Designing a nanobody against a histidine phosphatase family protein

The surface this nanobody covers on its target, a histidine phosphatase family protein, consists of an exposed, tyrosine-bearing strand and the helix and loops beside it. All structures and binding outcomes described here are computed, and none comes from an experiment.

Target sequence: MRLILVRHGETEENVAEIIQGQIHGRLTKRGLEQVRKLALRLKDEEIDVIFSSDLLRAKITALEIAKYHKQTPLYYSADFRERSYGVFEGKPVRYYLKVREAKGGSRESFVPEGGESFVQVMERANKVLNKIFKDYKGRCVLVVAHGGFNKALLGVLLKLPPSEAINLEQANACINIIQVADNAQHKVHVINSIEHL

Starting nanobody: EVQLVESGGGLVQPGGSLRLSCTASGMTQKTFIMGWYRQAPGNQRELAATISSDDSTNYADSVKGRFTISRDKNTVYLQMNSLKPEDTAVYYCHLEESLSSTLSRAYWGQGTQVTVSS

Structure prediction before any mutation:
Amino acid sequence: MRLILVRHGETEENVAEIIQGQIHGRLTKRGLEQVRKLALRLKDEEIDVIFSSDLLRAKITALEIAKYHKQTPLYYSADFRERSYGVFEGKPVRYYLKVREAKGGSRESFVPEGGESFVQVMERANKVLNKIFKDYKGRCVLVVAHGGFNKALLGVLLKLPPSEAINLEQANACINIIQVADNAQHKVHVINSIEHL
Amino acid sequence: EVQLVESGGGLVQPGGSLRLSCTASGMTQKTFIMGWYRQAPGNQRELAATISSDDSTNYADSVKGRFTISRDKNTVYLQMNSLKPEDTAVYYCHLEESLSSTLSRAYWGQGTQVTVSS
Repeated sequence: MRLILVRHGETEENVAEIIQGQIHGRLTKRGLEQVRKLALRLKDEEIDVIFSSDLLRAKITALEIAKYHKQTPLYYSADFRERSYGVFEGKPVRYYLKVREAKGGSRESFVPEGGESFVQVMERANKVLNKIFKDYKGRCVLVVAHGGFNKALLGVLLKLPPSEAINLEQANACINIIQVADNAQHKVHVINSIEHL
Repeated sequence: EVQLVESGGGLVQPGGSLRLSCTASGMTQKTFIMGWYRQAPGNQRELAATISSDDSTNYADSVKGRFTISRDKNTVYLQMNSLKPEDTAVYYCHLEESLSSTLSRAYWGQGTQVTVSS
């Protein structure tokens, strides 16, 4: 399976350093331009199916891409959502960091009240990868998702420990292309590409 | 295959009214969400109003009290009253058919222009 994994465009919450998690955000004017460039970059890819997170910022990104893939099925799925930050959603990143530091332990294992740890996102990413690989073996799949989710899925694909996967970079509107294989010997073509921007 | 047919757009003066309709043909699911998103030039698509298969409604704050969404089977209606120049946009019919608790299939209409100007 050829996997094209992308992150949504810049949001107002990204600029304001506000935790979005699983609440809906709004793309900036720059974010809309990033998404248009991303769509143009992908227009000539032979995409068999588009999966998007059901969060609005991902839906809008997926819709712009889908303009060039009109016969390609488009699905929304909660399985591709960003990490849930529970009670910290809508709060400044600095408050989240203070509470996490006060609790101690590792970044990747910390569970926000009502949310998910990064380790739990990796488990969710692994489950959804196995589902889509089973159904789309030998196909090209586009996934439109989020920074945290993409790091988690890439960590699964690259067999990275959670402590390394959480530190991967995923720029807004970036592209990752991986050939997913049965024997878990996946071939990475590109990670975190922004050459189209 | 699902097809969405939109109608009812046009030119109207501020304070006027329009009624949009959207008919979905080829639906296969009993659980769904239908409605409109709108897009002004240079902006992102944003929610205007939705109605689900159980007749639950959702409105953007910018249209609450002025817009009313309703449904008759596979057809949804958006009654737009007290229209303002800021309501000028392309209105896209949207359908999400629920395939499972975590998965839906999405469909979008071609869009209908609403213009509010004096």

Numbering runs sequentially along each chain, without an antibody scheme. The binder's CDR3 loop lies along the target strand, with binder T102, S104 and A106 forming backbone hydrogen bonds to target A78, Y76 and L74, respectively. Binder E96 makes a salt bridge with target K59, and framework residues R45 and W108 rest against target L63. Each step modifies the parent sequence, the best design so far.

1. L103P replaces a CDR3 leucine that lies against target F51 and Y75. Predicted affinity falls sharply, and the binder can no longer be placed reliably. Proline lacks an amide hydrogen and restricts the backbone, so it probably disrupts the strand pairing.

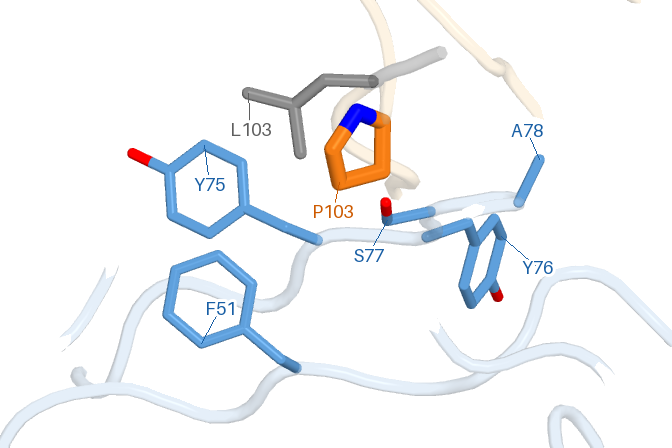
L103P is overlaid on the parent's pose, with the old side chain gray, the new one orange, and target F51 and Y75 to A78 blue. Only one of the repeated predictions is pictured each time, with dashes for its possible hydrogen bonds; the text goes by what most predictions agree on, which may be fewer bonds.

2. D55G removes a CDR2 aspartate that has no lasting contact with the target. The substitution is predicted to be helpful and enters the parent sequence. Glycine makes no contact either, so the benefit may be indirect, perhaps an easier turn in the loop.

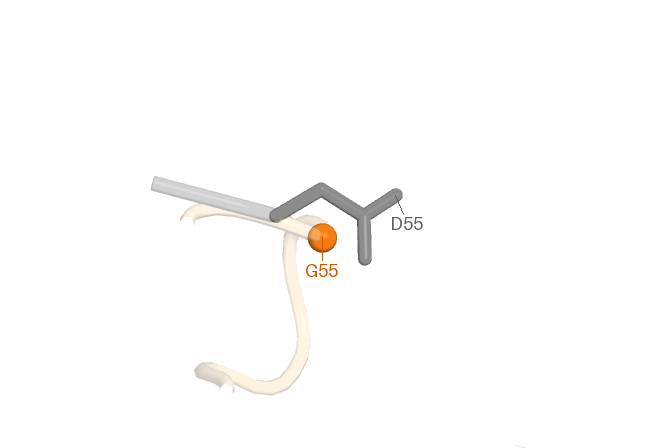
D55G is shown, with no target residue near enough to draw.

3. T102L alters a CDR3 threonine whose backbone bonds to target S77 and A78. It is strongly disfavored by the calculation. Both bonds survive, but binder L103 loses contact with target F51, suggesting a shift in the loop.

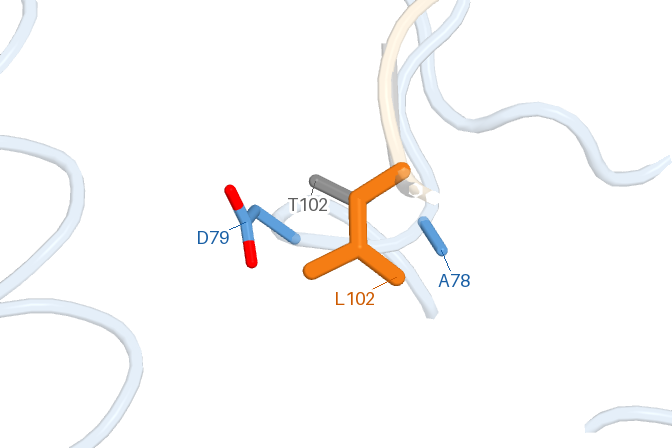
T102L appears beside target A78 and D79.

4. S104W puts a large aromatic residue where serine pairs with the backbone of target Y76. Predicted binding is essentially unchanged, and the parent sequence stands. Tryptophan keeps the bond and adds no contact, so there seems to be room for bulk here.

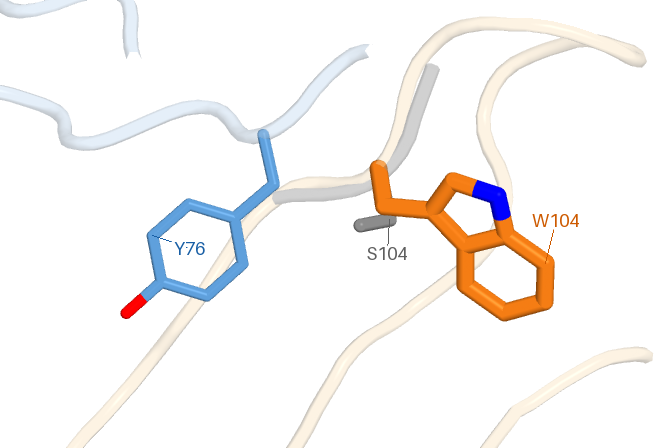
S104W is drawn with target Y76.

5. S104I gives the same partner of target Y76 a branched aliphatic side chain. This is predicted to be harmless, but is not kept. Isoleucine retains the bond and also leans on Y76, possibly offsetting two losses: binder H94's contact with Y76 and binder T102's bond to target A78.

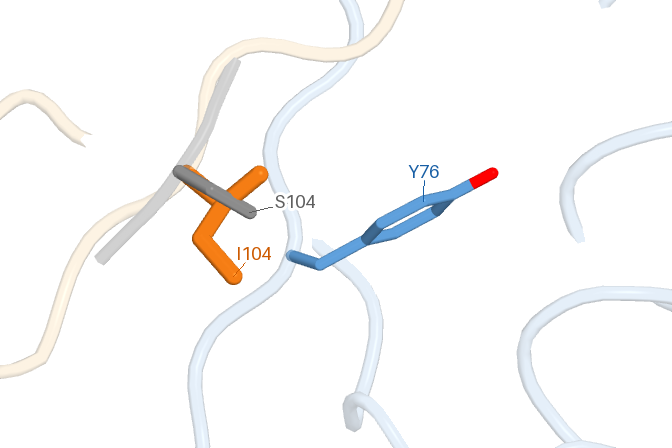
S104I is shown next to target Y76.

6. L103F exchanges the leucine touching target F51 and Y75 for an aromatic residue. Predicted affinity holds steady, and leucine stays. Phenylalanine gives up Y75 but meets target F51, S77, F80 and V128, while binder T102 engages target D79. A wider set of contacts need not improve the prediction.

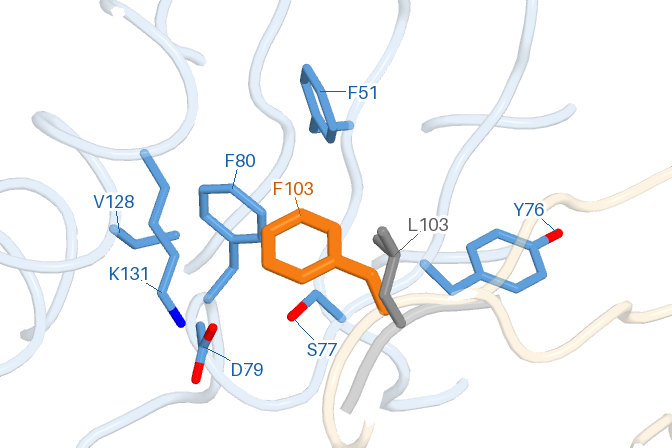
L103F is shown among target residues including F51, S77, F80 and V128.

7. S101P and S104Y change two CDR3 serines, the first without a stable target contact and the second bonded to target Y76. The pair is computed to be neutral and is not adopted. Proline stays clear of the target, and tyrosine preserves the backbone bond.

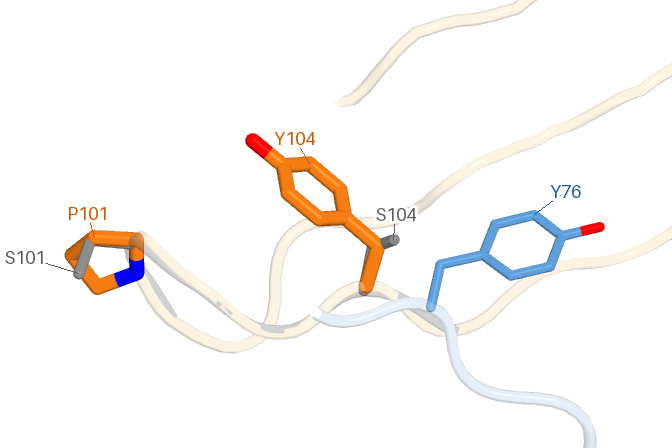
S101P and S104Y appear with target Y76.

8. S104N places a short amide on the residue paired with target Y76. Predicted binding is greatly reduced. That pairing persists, and the contacts lost are those also lost with isoleucine, so they cannot explain the difference. Asparagine's weak preference for strand geometry is a plausible cause.

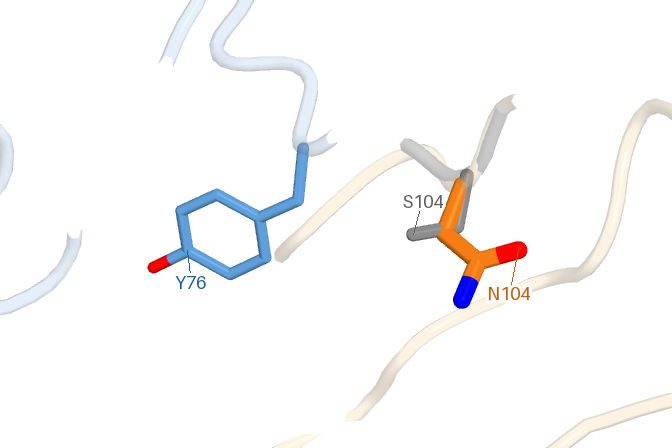
S104N is drawn beside target Y76.

9. T102R introduces a positive charge where threonine's backbone bonds to target S77 and A78. Predicted binding is about the same, so threonine remains. Arginine keeps the A78 pairing and forms a salt bridge with target D79, but the S77 bond disappears and binder L103 moves from target F51 to S77. Gains and losses may cancel.

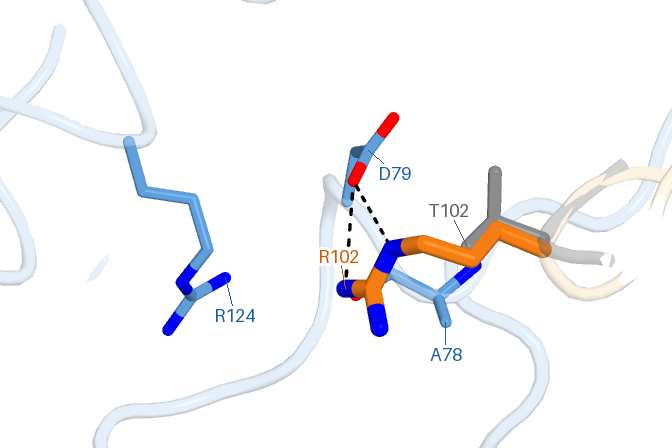
T102R is shown with target A78, D79 and R124.

10. S104D makes the backbone partner of target Y76 acidic. The substitution is predicted to be very harmful, and no dependable model of the complex emerges. Like asparagine, aspartate suits strands poorly, which supports the idea that this position needs an extended backbone.

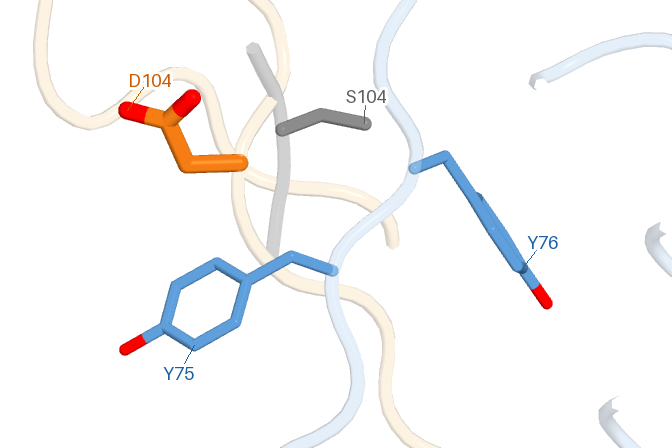
S104D is overlaid on the parent's pose near target Y75 and Y76.

11. L103T swaps the leucine against target F51 and Y75 for a smaller, polar residue. It is computed to be neutral and is not carried forward. Threonine loses F51 but keeps Y75 and hydrogen-bonds to target S77, while binder T102 bonds to target D79. These polar contacts may compensate.

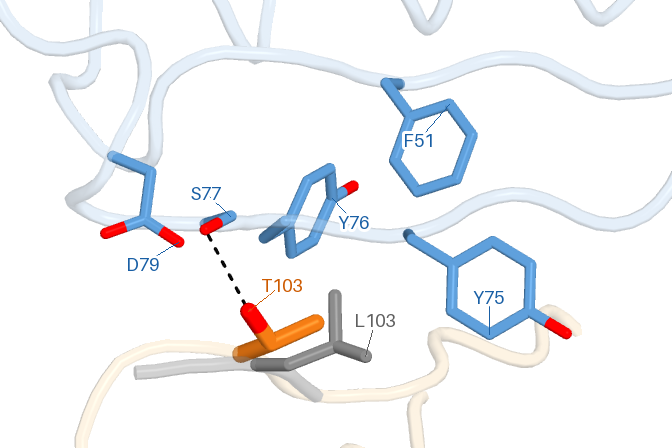
L103T appears among target residues including F51, Y75, S77 and D79.

12. H94V replaces a histidine at the base of CDR3 that touches target Y76. Predicted affinity rises, and the variant becomes the parent sequence. Valine has no persistent target contact, so the contacts do not explain the gain. It may stabilize the binder's own strand.

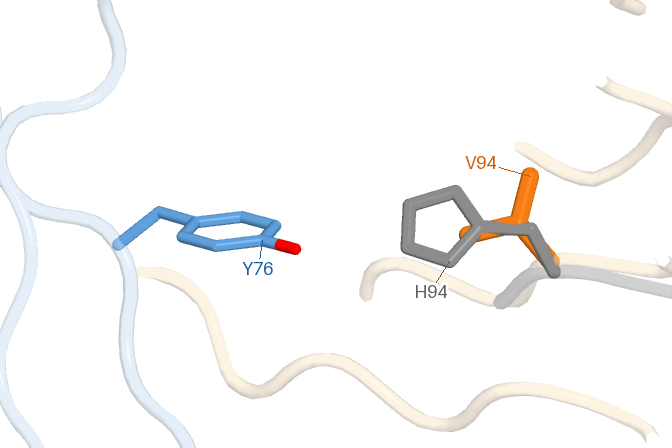
H94V is drawn with target Y76.

13. S101P, now alone, changes a serine that does not engage the target. It is predicted to be harmless, and the parent sequence is retained. Proline makes no contact either, and is probably tolerated because it lies outside the paired segment.

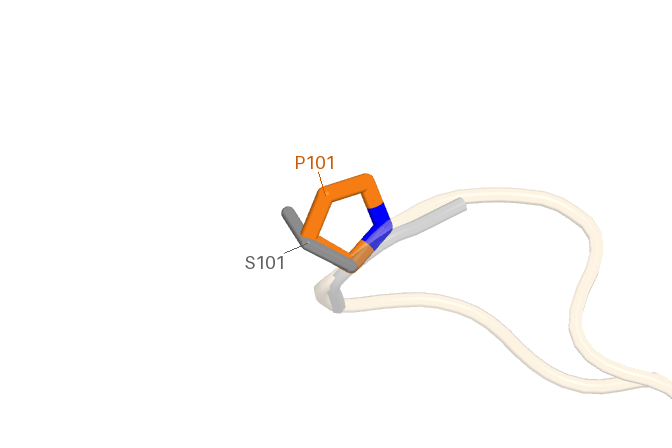
S101P is shown without any target residue in range.

14. L99Q and R105P alter two CDR3 residues resting on target Y75, with the arginine also touching target P73. The pair is computed to be highly unfavorable, leaving the binding arrangement uncertain. Proline within the paired segment is a likely problem, but neither substitution is tested alone.

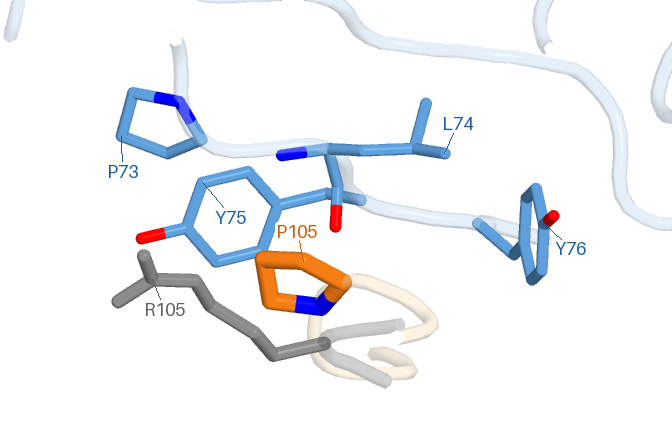
R105P is overlaid on the parent's pose beside target P73 to Y76.

15. T102L returns in the current parent, where threonine touches target A78 as well as bonding to S77 and A78. Predicted affinity again falls steeply. Leucine keeps the backbone bonds but loses the packing against A78. Since arginine is tolerated, the trouble may be a nonpolar side chain near target D79 rather than size.

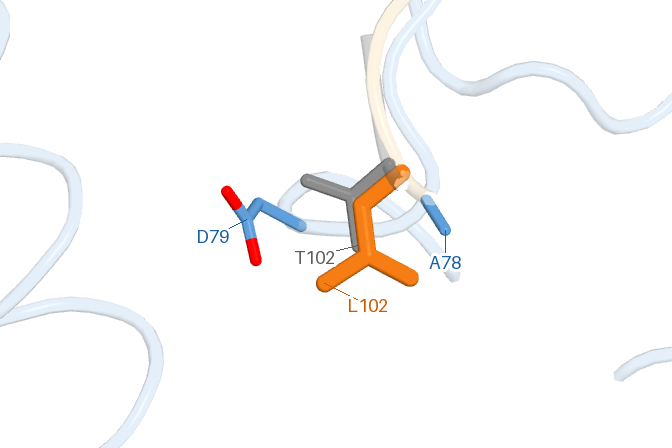
T102L is drawn near target A78 and D79.

16. L99Y puts an aromatic ring in place of the leucine resting on target Y75. Predicted binding is severely reduced. The new tyrosine only grazes Y75, suggesting that its rigid ring cannot settle where leucine does.

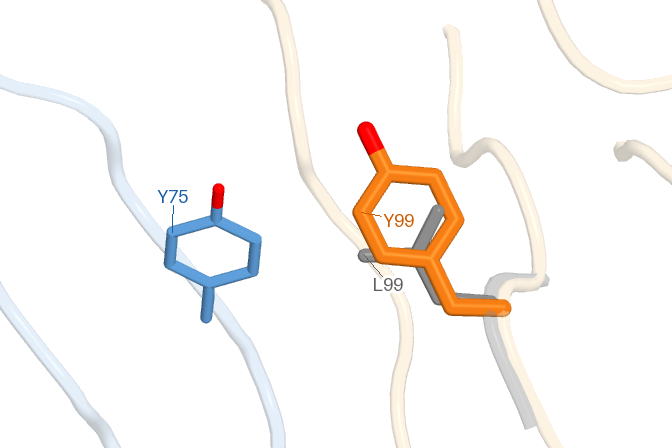
L99Y appears next to target Y75.

17. S98K and S104Y replace a CDR3 serine with no regular target contact and the serine paired with target Y76. The combination is favored by the calculation and becomes the parent sequence. Lysine finds no steady partner, tyrosine keeps the backbone bond, and binder T102 gains a hydrogen bond to target D79. Neither substitution is tested alone, so the credit cannot be divided.

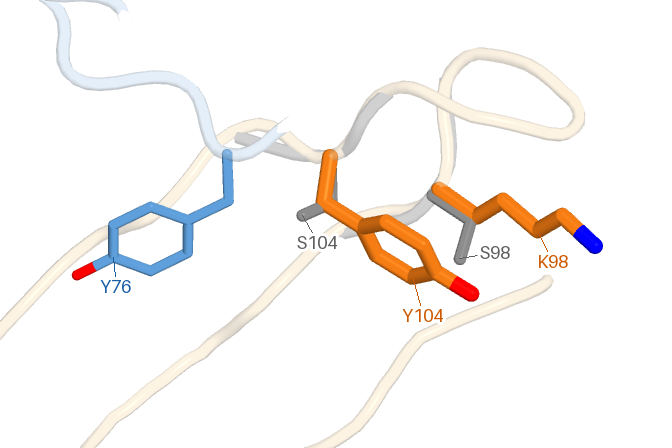
S98K and S104Y are shown with target Y76.

18. L103A trims the leucine contacting target F51 and Y75 to a methyl group. It is predicted to be harmful. Alanine merely brushes target Y76 and S77, although binder Q44 gains a contact with target L32. Unlike threonine, it seems to offer too little in place of the lost packing.

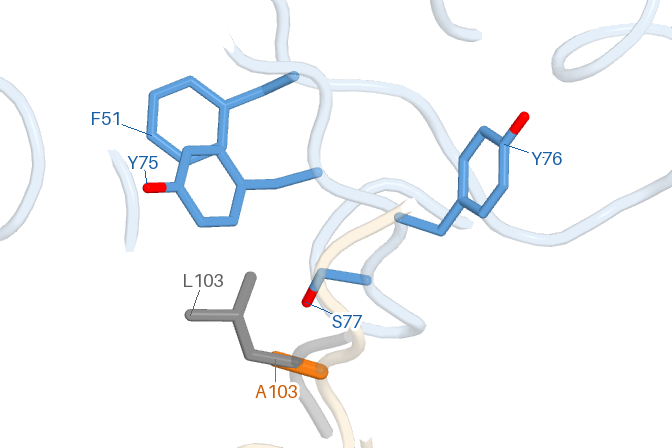
L103A is drawn with target F51, Y75, Y76 and S77.

The best design comes from step 17 and carries D55G, H94V, S98K and S104Y. Its predicted binding is greatly improved over the start, and its interface is modelled with confidence.

Final nanobody: EVQLVESGGGLVQPGGSLRLSCTASGMTQKTFIMGWYRQAPGNQRELAATISSDGSTNYADSVKGRFTISRDKNTVYLQMNSLKPEDTAVYYCVLEEKLSSTLYRAYWGQGTQVTVSS

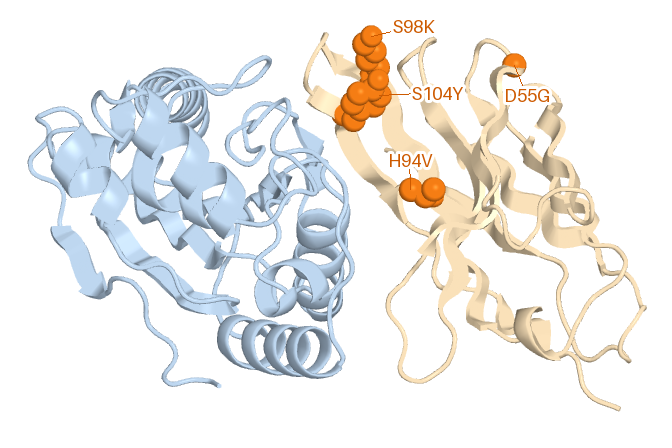
The final complex shows the target in pale blue and the binder in pale orange, with side chains that differ from the start as orange spheres.

The predictions favor a binder whose residues 102 to 106 pair as a strand with target L74 to A78. Around target Y75, they favor leucine over tyrosine at binder position 99, and leucine, phenylalanine or threonine over alanine at 103. Position 102 suits a hydrogen-bonding side chain, threonine or arginine, near target D79, while 104 accepts serine, isoleucine or a large aromatic residue. Away from direct contact, glycine at 55 and valine at 94 are preferred, and lysine at 98 is favored together with tyrosine at 104.

The modelled interface also includes unvaried binder residues: E46 and E96 form salt bridges with target R26 and K59, Q44 meets target R26 and I60, and R45 and W108 cover target L63. The calculations argue against proline within the binder's paired segment, leucine at 102, and asparagine or aspartate at 104.